Researcher: A tryptophan stands out on one of the target's strands, beside a lysine and a pair of valines. The target is an endonuclease from candidate-phyla bacteria, possibly just one domain of it.

Its sequence is: MYYVYILRSGSNNKYYIGYTSDLNQRIKSHNSGRNKSTKVGIPWKVVHNEQFEDKKSAWLREKQIKDYKGGEAFKKLINGGVA

The starting nanobody is: EVQLLESGGGLVQAGDSLRLSCAASGRTFSIQLEGWFRQAPGKEREFVAAILSGGTITYYADSVKGRFTISRDNAKNTVYLQMNSLKPEDTAIYYCAAAREYYPDLVSKASEYDYWGQGTQVTVSS

Modelled complex:
């Protein structure tokens, strides 16, 4: 099982998009300062996640969400999905 | 504007099983985390179990691990708590709760949850 996730920083309000096979461990890693790209934004809240059975589907979805570049499609996701 | 409605409480004997339901309505698309808390007379509300909106990641209090199972029916917007091998110390009002966003380390904290049900009584006699 793979997860695509969106985090929001409690300190600078920026967003981080990633994917993982272990959501809890990955978010704990972000919040413990072990990832350079997210260290300055600690603490991070989970604001969205999607499940996938395979890694390729999760990777493609992560890329798609990153390609929204914070636009309207992205805003729809973080407001609770398709709508 | 999420509404949560618990059902399935009652009086049972020690060793019995009981299944609680929590039906969600309203803006349920924003919910990322759902859980159960319980409060015994004279005690603070304590965490029981939680489940992510995807339905596969779960959390349990140590006191219920192995006996209780949380699950979710996404089509019905309903979360279940299957309680097996009930003990008198499980006697409490059980509350369903939901959160729009969460810190993973804080899923056991009542302050993390935005919406609450009215509670359903579970009484386990010896």
């Amino acid at each position: 099982m793979y997860y695509v996730y969106i985090l929001r920083s409690g300190s600078n309000n920026k967003y981080y998009i990633g994917y993982t096979s272990d959501l809890n461990q990955r978010i704990k890693s972000h919040n413990s300062g072990r990832n350079k790209s997210t260290k300055v934004g600690i603490p991070w809240k989970v604001v969205h996640n999607e499940q996938f059975e395979d890694k390729k589907s999760a990777w493609l979805r992560e890329k798609q969400i990153k390609d929204y570049k914070g636009g309207e499609a992205f805003k729809k996701l973080i407001n609770g999905g398709v709508a | 504007e999420v509404q949560l409605l618990e059902s399935g409480g009652g009086l049972v004997q020690a060793g019995d099983s009981l299944r609680l339901s929590c039906a969600a309505s309203g803006r349920t698309f924003s919910i990322q985390l759902e859980g159960w808390f319980r409060q015994a007379p004279g005690k603070e509300r304590e965490f029981v179990a939680a489940i992510l909106s995807g339905g596969t990641i779960t959390y349990y209090a140590d006191s219920v691990k192995g006996r209780f199972t949380i699950s979710r029916d996404n089509a019905k917007n309903t979360v279940y708590l299957q309680m097996n091998s009930l003990k008198p110390e499980d006697t409490a009002i059980y509350y369903c709760a939901a959160a729009r966003e969460y810190y993973p380390d804080l899923v056991s904290k009542a302050s993390e949850y935005d919406y609450w049900g009215q509670g359903t009584q579970v009484t386990v006699s010896s």

Modeller: That is the target's Trp44. Numbering runs sequentially along each chain, with no antibody scheme. All structures and binding effects here are computed, and none is measured. Each step is compared with the incumbent, the best design so far.

Researcher: Does changing the binder's isoleucine 57 to threonine improve binding?

Modeller: No, predicted binding declines. Ile57, in CDR2, rests against the target's Tyr3 and Leu23, and the variant cannot be placed reliably. Threonine is probably too small and polar for that greasy patch.

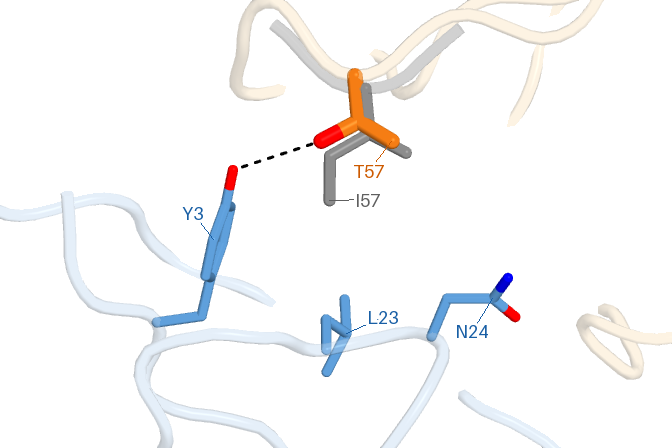
Isoleucine 57 to threonine near the target's Tyr3, Leu23 and Asn24, with the old side chain gray, the new one orange and target residues blue. These views use one predicted model apiece and draw its polar contacts as dashes; only those that persist from model to model count as bonds in the text.

Researcher: Do phenylalanine 29 to valine, tyrosine 102 to glutamate and tyrosine 103 to glutamine together bind more poorly?

Modeller: Yes, the prediction is poorer. In the incumbent, Phe29 in CDR1 covers the target's Gly80. In CDR3, Tyr102 pairs backbones with the target's Val46, and Tyr103 lies along Pro43, Trp44 and Lys45. The variant's position is uncertain, and no single edit can be blamed.

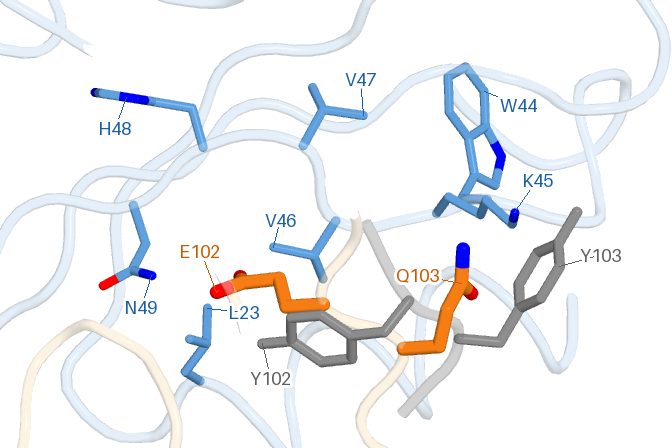
Tyrosine 103 to glutamine and tyrosine 102 to glutamate, laid onto the earlier pose near the target's Trp44, Lys45 and Val46.

Researcher: Are leucine 52 to alanine, tyrosine 102 to histidine and proline 104 to arginine likely to make it stickier?

Modeller: No, it is predicted to be less sticky, with no dependable binding geometry. The binder's Leu52 only grazes the target's Leu23, but Tyr102 and Pro104 both lean on its Val46, and Pro104 also meets Ile27. Arginine may suit that nonpolar surface badly, though the edits are not separated.

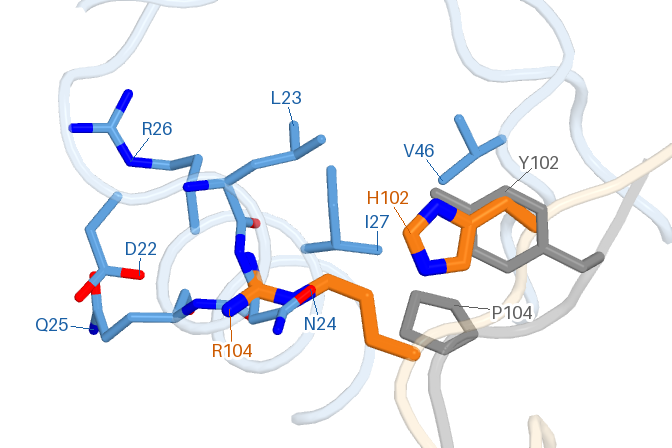
Proline 104 to arginine and tyrosine 102 to histidine, laid onto the earlier pose near the target's Leu23, Ile27 and Val46.

Researcher: Could leucine 52 to isoleucine boost binding?

Modeller: Yes, a boost is predicted, and this becomes the incumbent. Ile52, in CDR2, still brushes the target's Leu23 and now skims Tyr3, Asn49 and Gln51. The binder's Ser53 gains a backbone hydrogen bond to the target's Gln51, and its Glu112 a salt bridge to Lys45. Branching nearer the backbone may help settle the loop.

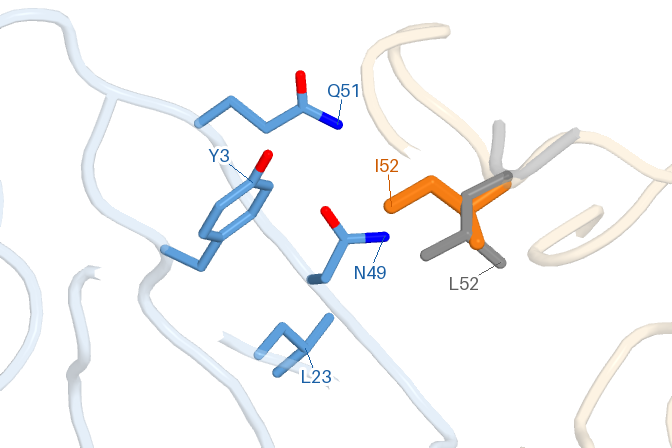
Leucine 52 to isoleucine near the target's Tyr3, Leu23, Asn49 and Gln51.

Researcher: With glycine 54 to tyrosine, would binding get stronger?

Modeller: No, it is expected to weaken. Like the glycine, the ring makes only glancing contact with the target's Gln51, while the binder's new Ser53 and Glu112 links disappear. This part of CDR2 may need glycine's small size or backbone freedom.

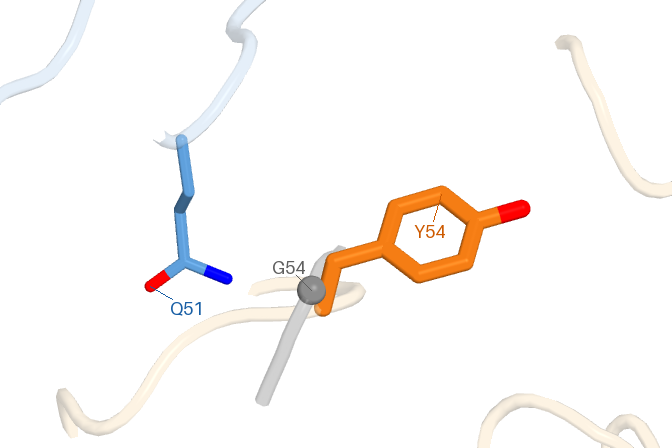
Glycine 54 to tyrosine beside the target's Gln51.

Researcher: Does threonine 56 to serine improve on the incumbent?

Modeller: No, predicted binding is on a par, so the incumbent stays. Serine keeps this CDR2 position's hydrogen bonds to the target's Tyr3 and Gln51, giving up only the snug fit against Gln51. The hydroxyl seems to matter more than the methyl.

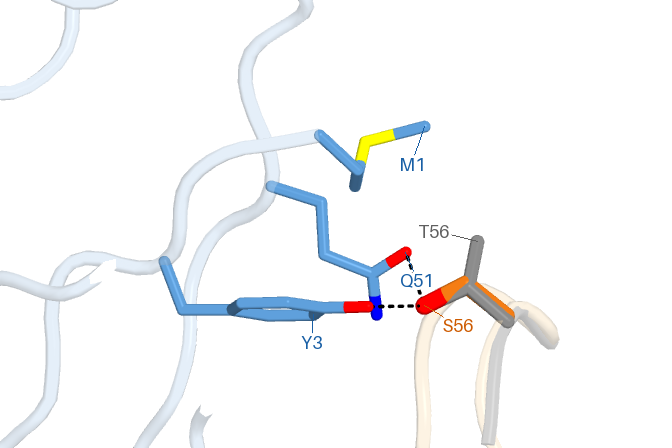
Threonine 56 to serine near the target's Met1, Tyr3 and Gln51.

Researcher: Is tyrosine 59 to glycine a poorer binder?

Modeller: Yes, it is computed to bind more poorly. Tyr59, in CDR2, lies against the target's helical Asn24 and hydrogen-bonds to it, and glycine does neither. The binder's Ile57 also leaves Leu23, and the Ser53 and Glu112 links go. A new contact from its Arg27 to the target's Val82 apparently cannot compensate.

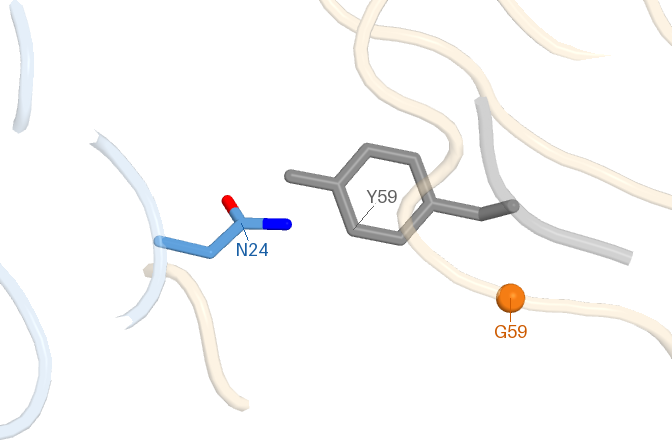
Tyrosine 59 to glycine beside the target's Asn24.

Researcher: Are phenylalanine 29 to serine, threonine 56 to serine and tyrosine 103 to aspartate likely to make it stickier?

Modeller: Yes, it is predicted to be stickier, and all three carry forward. Ser29 keeps contact with the target's Gly80 and adds a hydrogen bond to its backbone. Ser56 retains the bonds to Tyr3 and Gln51, while Asp103 only skirts Asn31, Trp44 and Lys45. The binder's Pro104 trades Val46 for Asn24, Gln32 loses a hydrogen bond to Asn49, and Glu101 loses its salt bridge to Lys45. Ser56 alone makes little difference, so the gain probably involves the other edits, but neither is isolated.

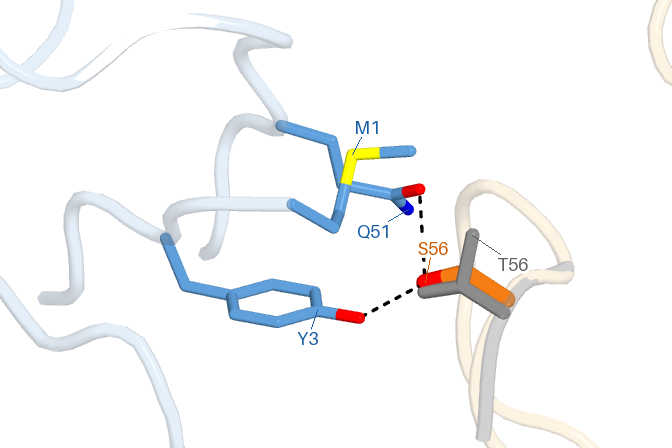
Threonine 56 to serine near the target's Met1, Tyr3 and Gln51.

Researcher: Could serine 29 to arginine, serine 30 to alanine and glutamate 101 to tyrosine boost binding?

Modeller: No, the prediction is reduced binding. Arg29 touches the target's Gly80 without the hydrogen bond, and position 30 stays marginal. Tyr101 lies on the target's Lys45 and Val47 but forfeits glutamate's salt bridge to Arg8. Either lost polar contact could be responsible.

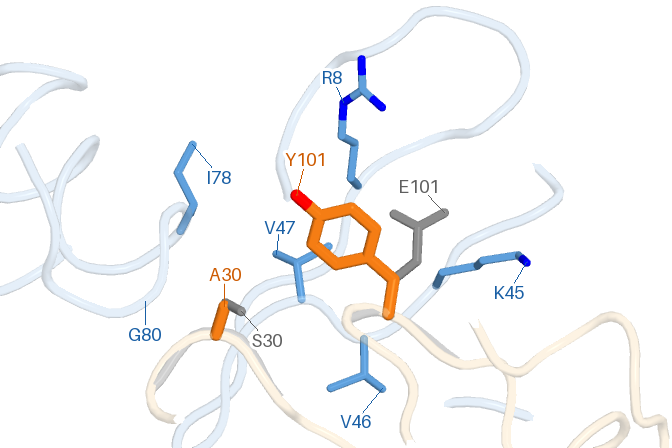
Glutamate 101 to tyrosine and serine 30 to alanine near the target's Arg8, Lys45, Val47 and Gly80.

Researcher: If the binder reverts, isoleucine 52 to leucine, would binding strengthen?

Modeller: No, modelled binding weakens. Leucine presses on the target's Asn49 in place of isoleucine's light touches on Tyr3, Leu23 and Asn49, and the binder's Gln32 regains a hydrogen bond to Asn49. Those contacts don't explain the decline, but isoleucine is now preferred in two backgrounds.

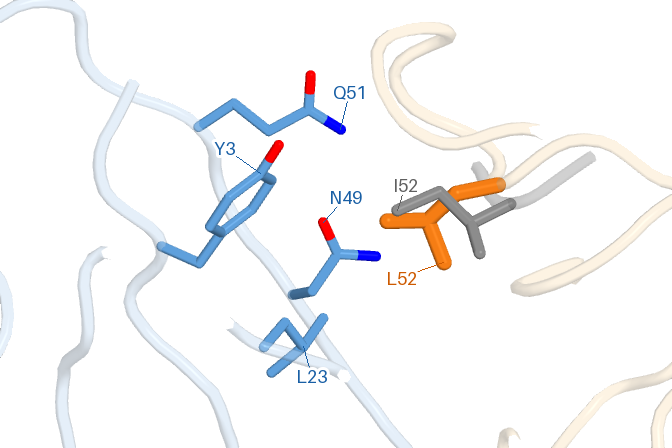
Isoleucine 52 to leucine near the target's Tyr3, Leu23, Asn49 and Gln51.

Researcher: Does tyrosine 59 to asparagine improve binding?

Modeller: No, predicted binding falls sharply. Asparagine can form hydrogen bonds, yet it keeps no lasting contact with the target's Asn24. Taken with the glycine result, this suggests that tyrosine's reach and ring matter.

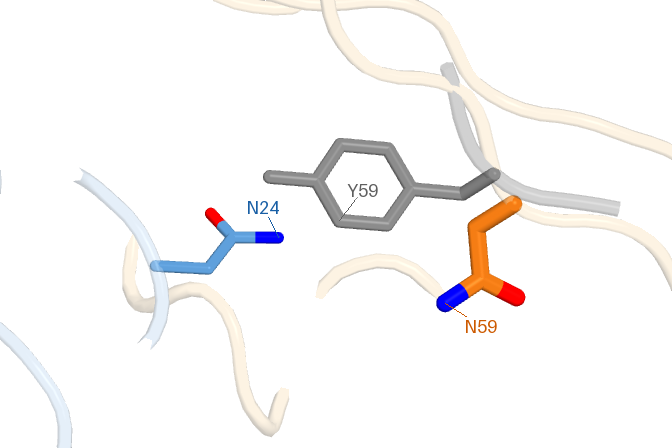
Tyrosine 59 to asparagine beside the target's Asn24.

Researcher: Does serine 53 to glycine bind more poorly than the incumbent?

Modeller: Yes, far more poorly in the prediction. The backbone of Ser53 hydrogen-bonds to the target's Asn49 and Gln51. Glycine keeps only the Gln51 bond, and the binder's Tyr59 no longer nestles against Asn24. Extra flexibility may unsettle CDR2.

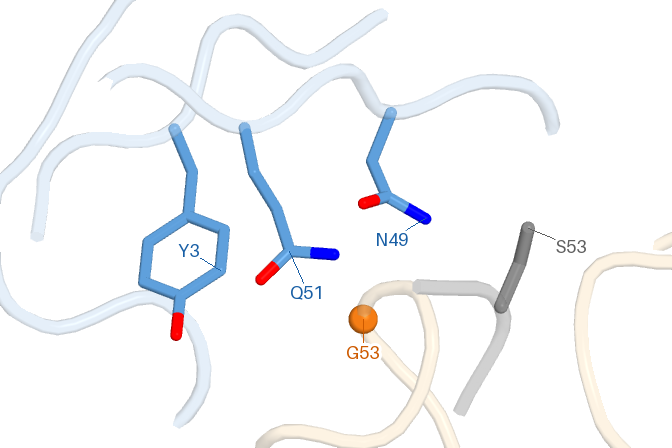
Serine 53 to glycine near the target's Tyr3, Asn49 and Gln51, with the old binder laid onto the new pose.

Researcher: Is serine 56 to glutamate likely to make it stickier?

Modeller: No, it is expected to be much less sticky. Serine bonds to the target's Tyr3 and Gln51, whereas the glutamate variant has no trustworthy placement. Since threonine also serves, a short hydroxyl side chain probably fits where a long, charged one cannot.

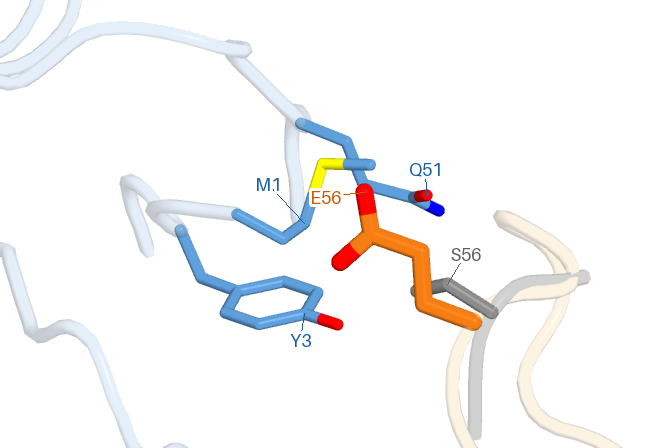
Serine 56 to glutamate, laid onto the earlier pose near the target's Met1, Tyr3 and Gln51.

Researcher: Could glutamine 32 to asparagine boost binding?

Modeller: Yes, predicted binding rises, making this the incumbent. Gln32, in CDR1, lies over the target's Val47 and His48 and bonds to the backbone of Asn49. The shorter amide stays against Val47 and bonds to that residue's backbone instead. The binder's Gly54 also gains a backbone-to-backbone hydrogen bond with Gln51, perhaps because the loops seat better along the strand.

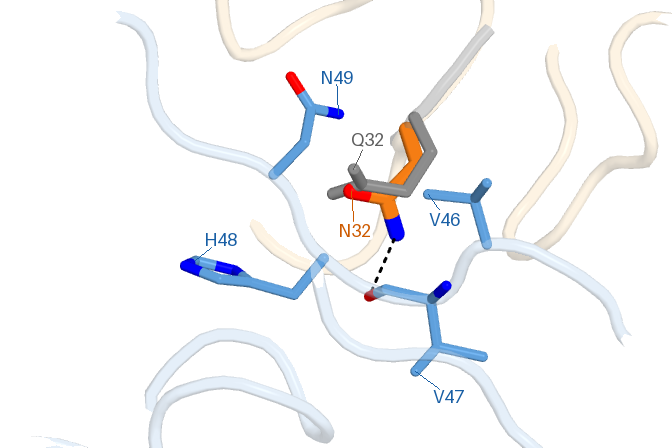
Glutamine 32 to asparagine near the target's Val47, His48 and Asn49.

Researcher: On this incumbent, would glycine 54 to tyrosine strengthen binding?

Modeller: No, it is predicted to weaken greatly. The backbone pairing with the target's Gln51 dwindles to a faint touch, though the binder's Glu101 picks up Val47. The penalty may be larger than before because there is now that pairing to lose.

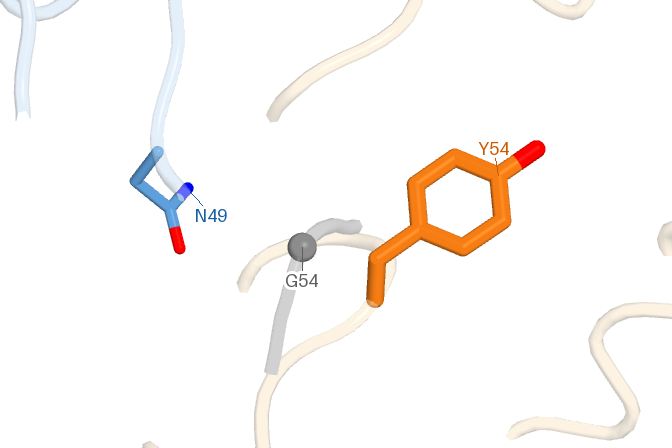
Glycine 54 to tyrosine near the target's Asn49.

Researcher: Does leucine 106 to asparagine improve binding?

Modeller: No, computed binding is comparable, and leucine stays. Neither side chain at this CDR3 position holds a contact with the target, which probably explains the indifference.

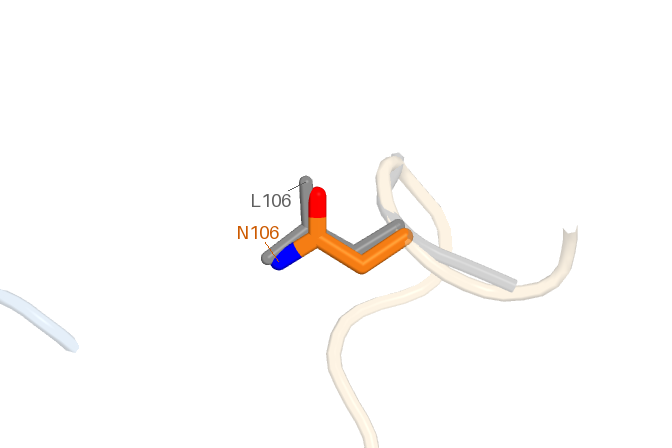
Leucine 106 to asparagine, with no target residue close enough to draw.

Researcher: Which design is best overall?

Modeller: The one carrying Ser29, Asn32, Ile52, Ser56 and Asp103. It is predicted to bind far better than the start, with a confidently modelled interface.

Its sequence is: EVQLLESGGGLVQAGDSLRLSCAASGRTSSINLEGWFRQAPGKEREFVAAIISGGSITYYADSVKGRFTISRDNAKNTVYLQMNSLKPEDTAIYYCAAAREYDPDLVSKASEYDYWGQGTQVTVSS

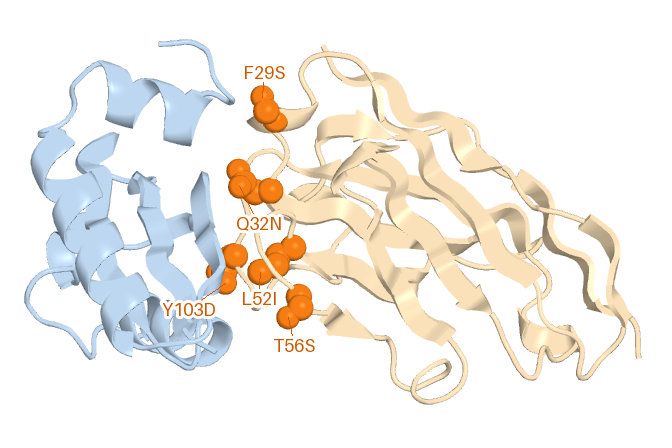
The whole final complex, with the target pale blue, the binder pale orange and side chains that differ from the start as orange spheres.

Researcher: What does this target want from a binder?

Modeller: The predictions favor hydrogen bonds to its exposed backbone: from the binder's Tyr102 to Val46, Asn32 to Val47, Gly54 to Gln51, Ser29 to Gly80 and Arg27 to Asn79. The acidic Glu101 and Glu112 answer the target's Arg8 and Lys45, and Pro104 sits against its helix at Asn24 and Ile27.

In CDR2 they favor isoleucine at 52, serine at 53, a small hydroxyl at 56 near the target's Gln51, hydrophobic Ile57 over its Tyr3 and Leu23, and Tyr59 reaching its Asn24. They argue against glycine at 53, a bulky ring at 54, a long acid at 56, a small polar residue at 57 and a shorter side chain at 59. The preferences at 29 and 101 to 104 are less certain, because those positions change only in combination.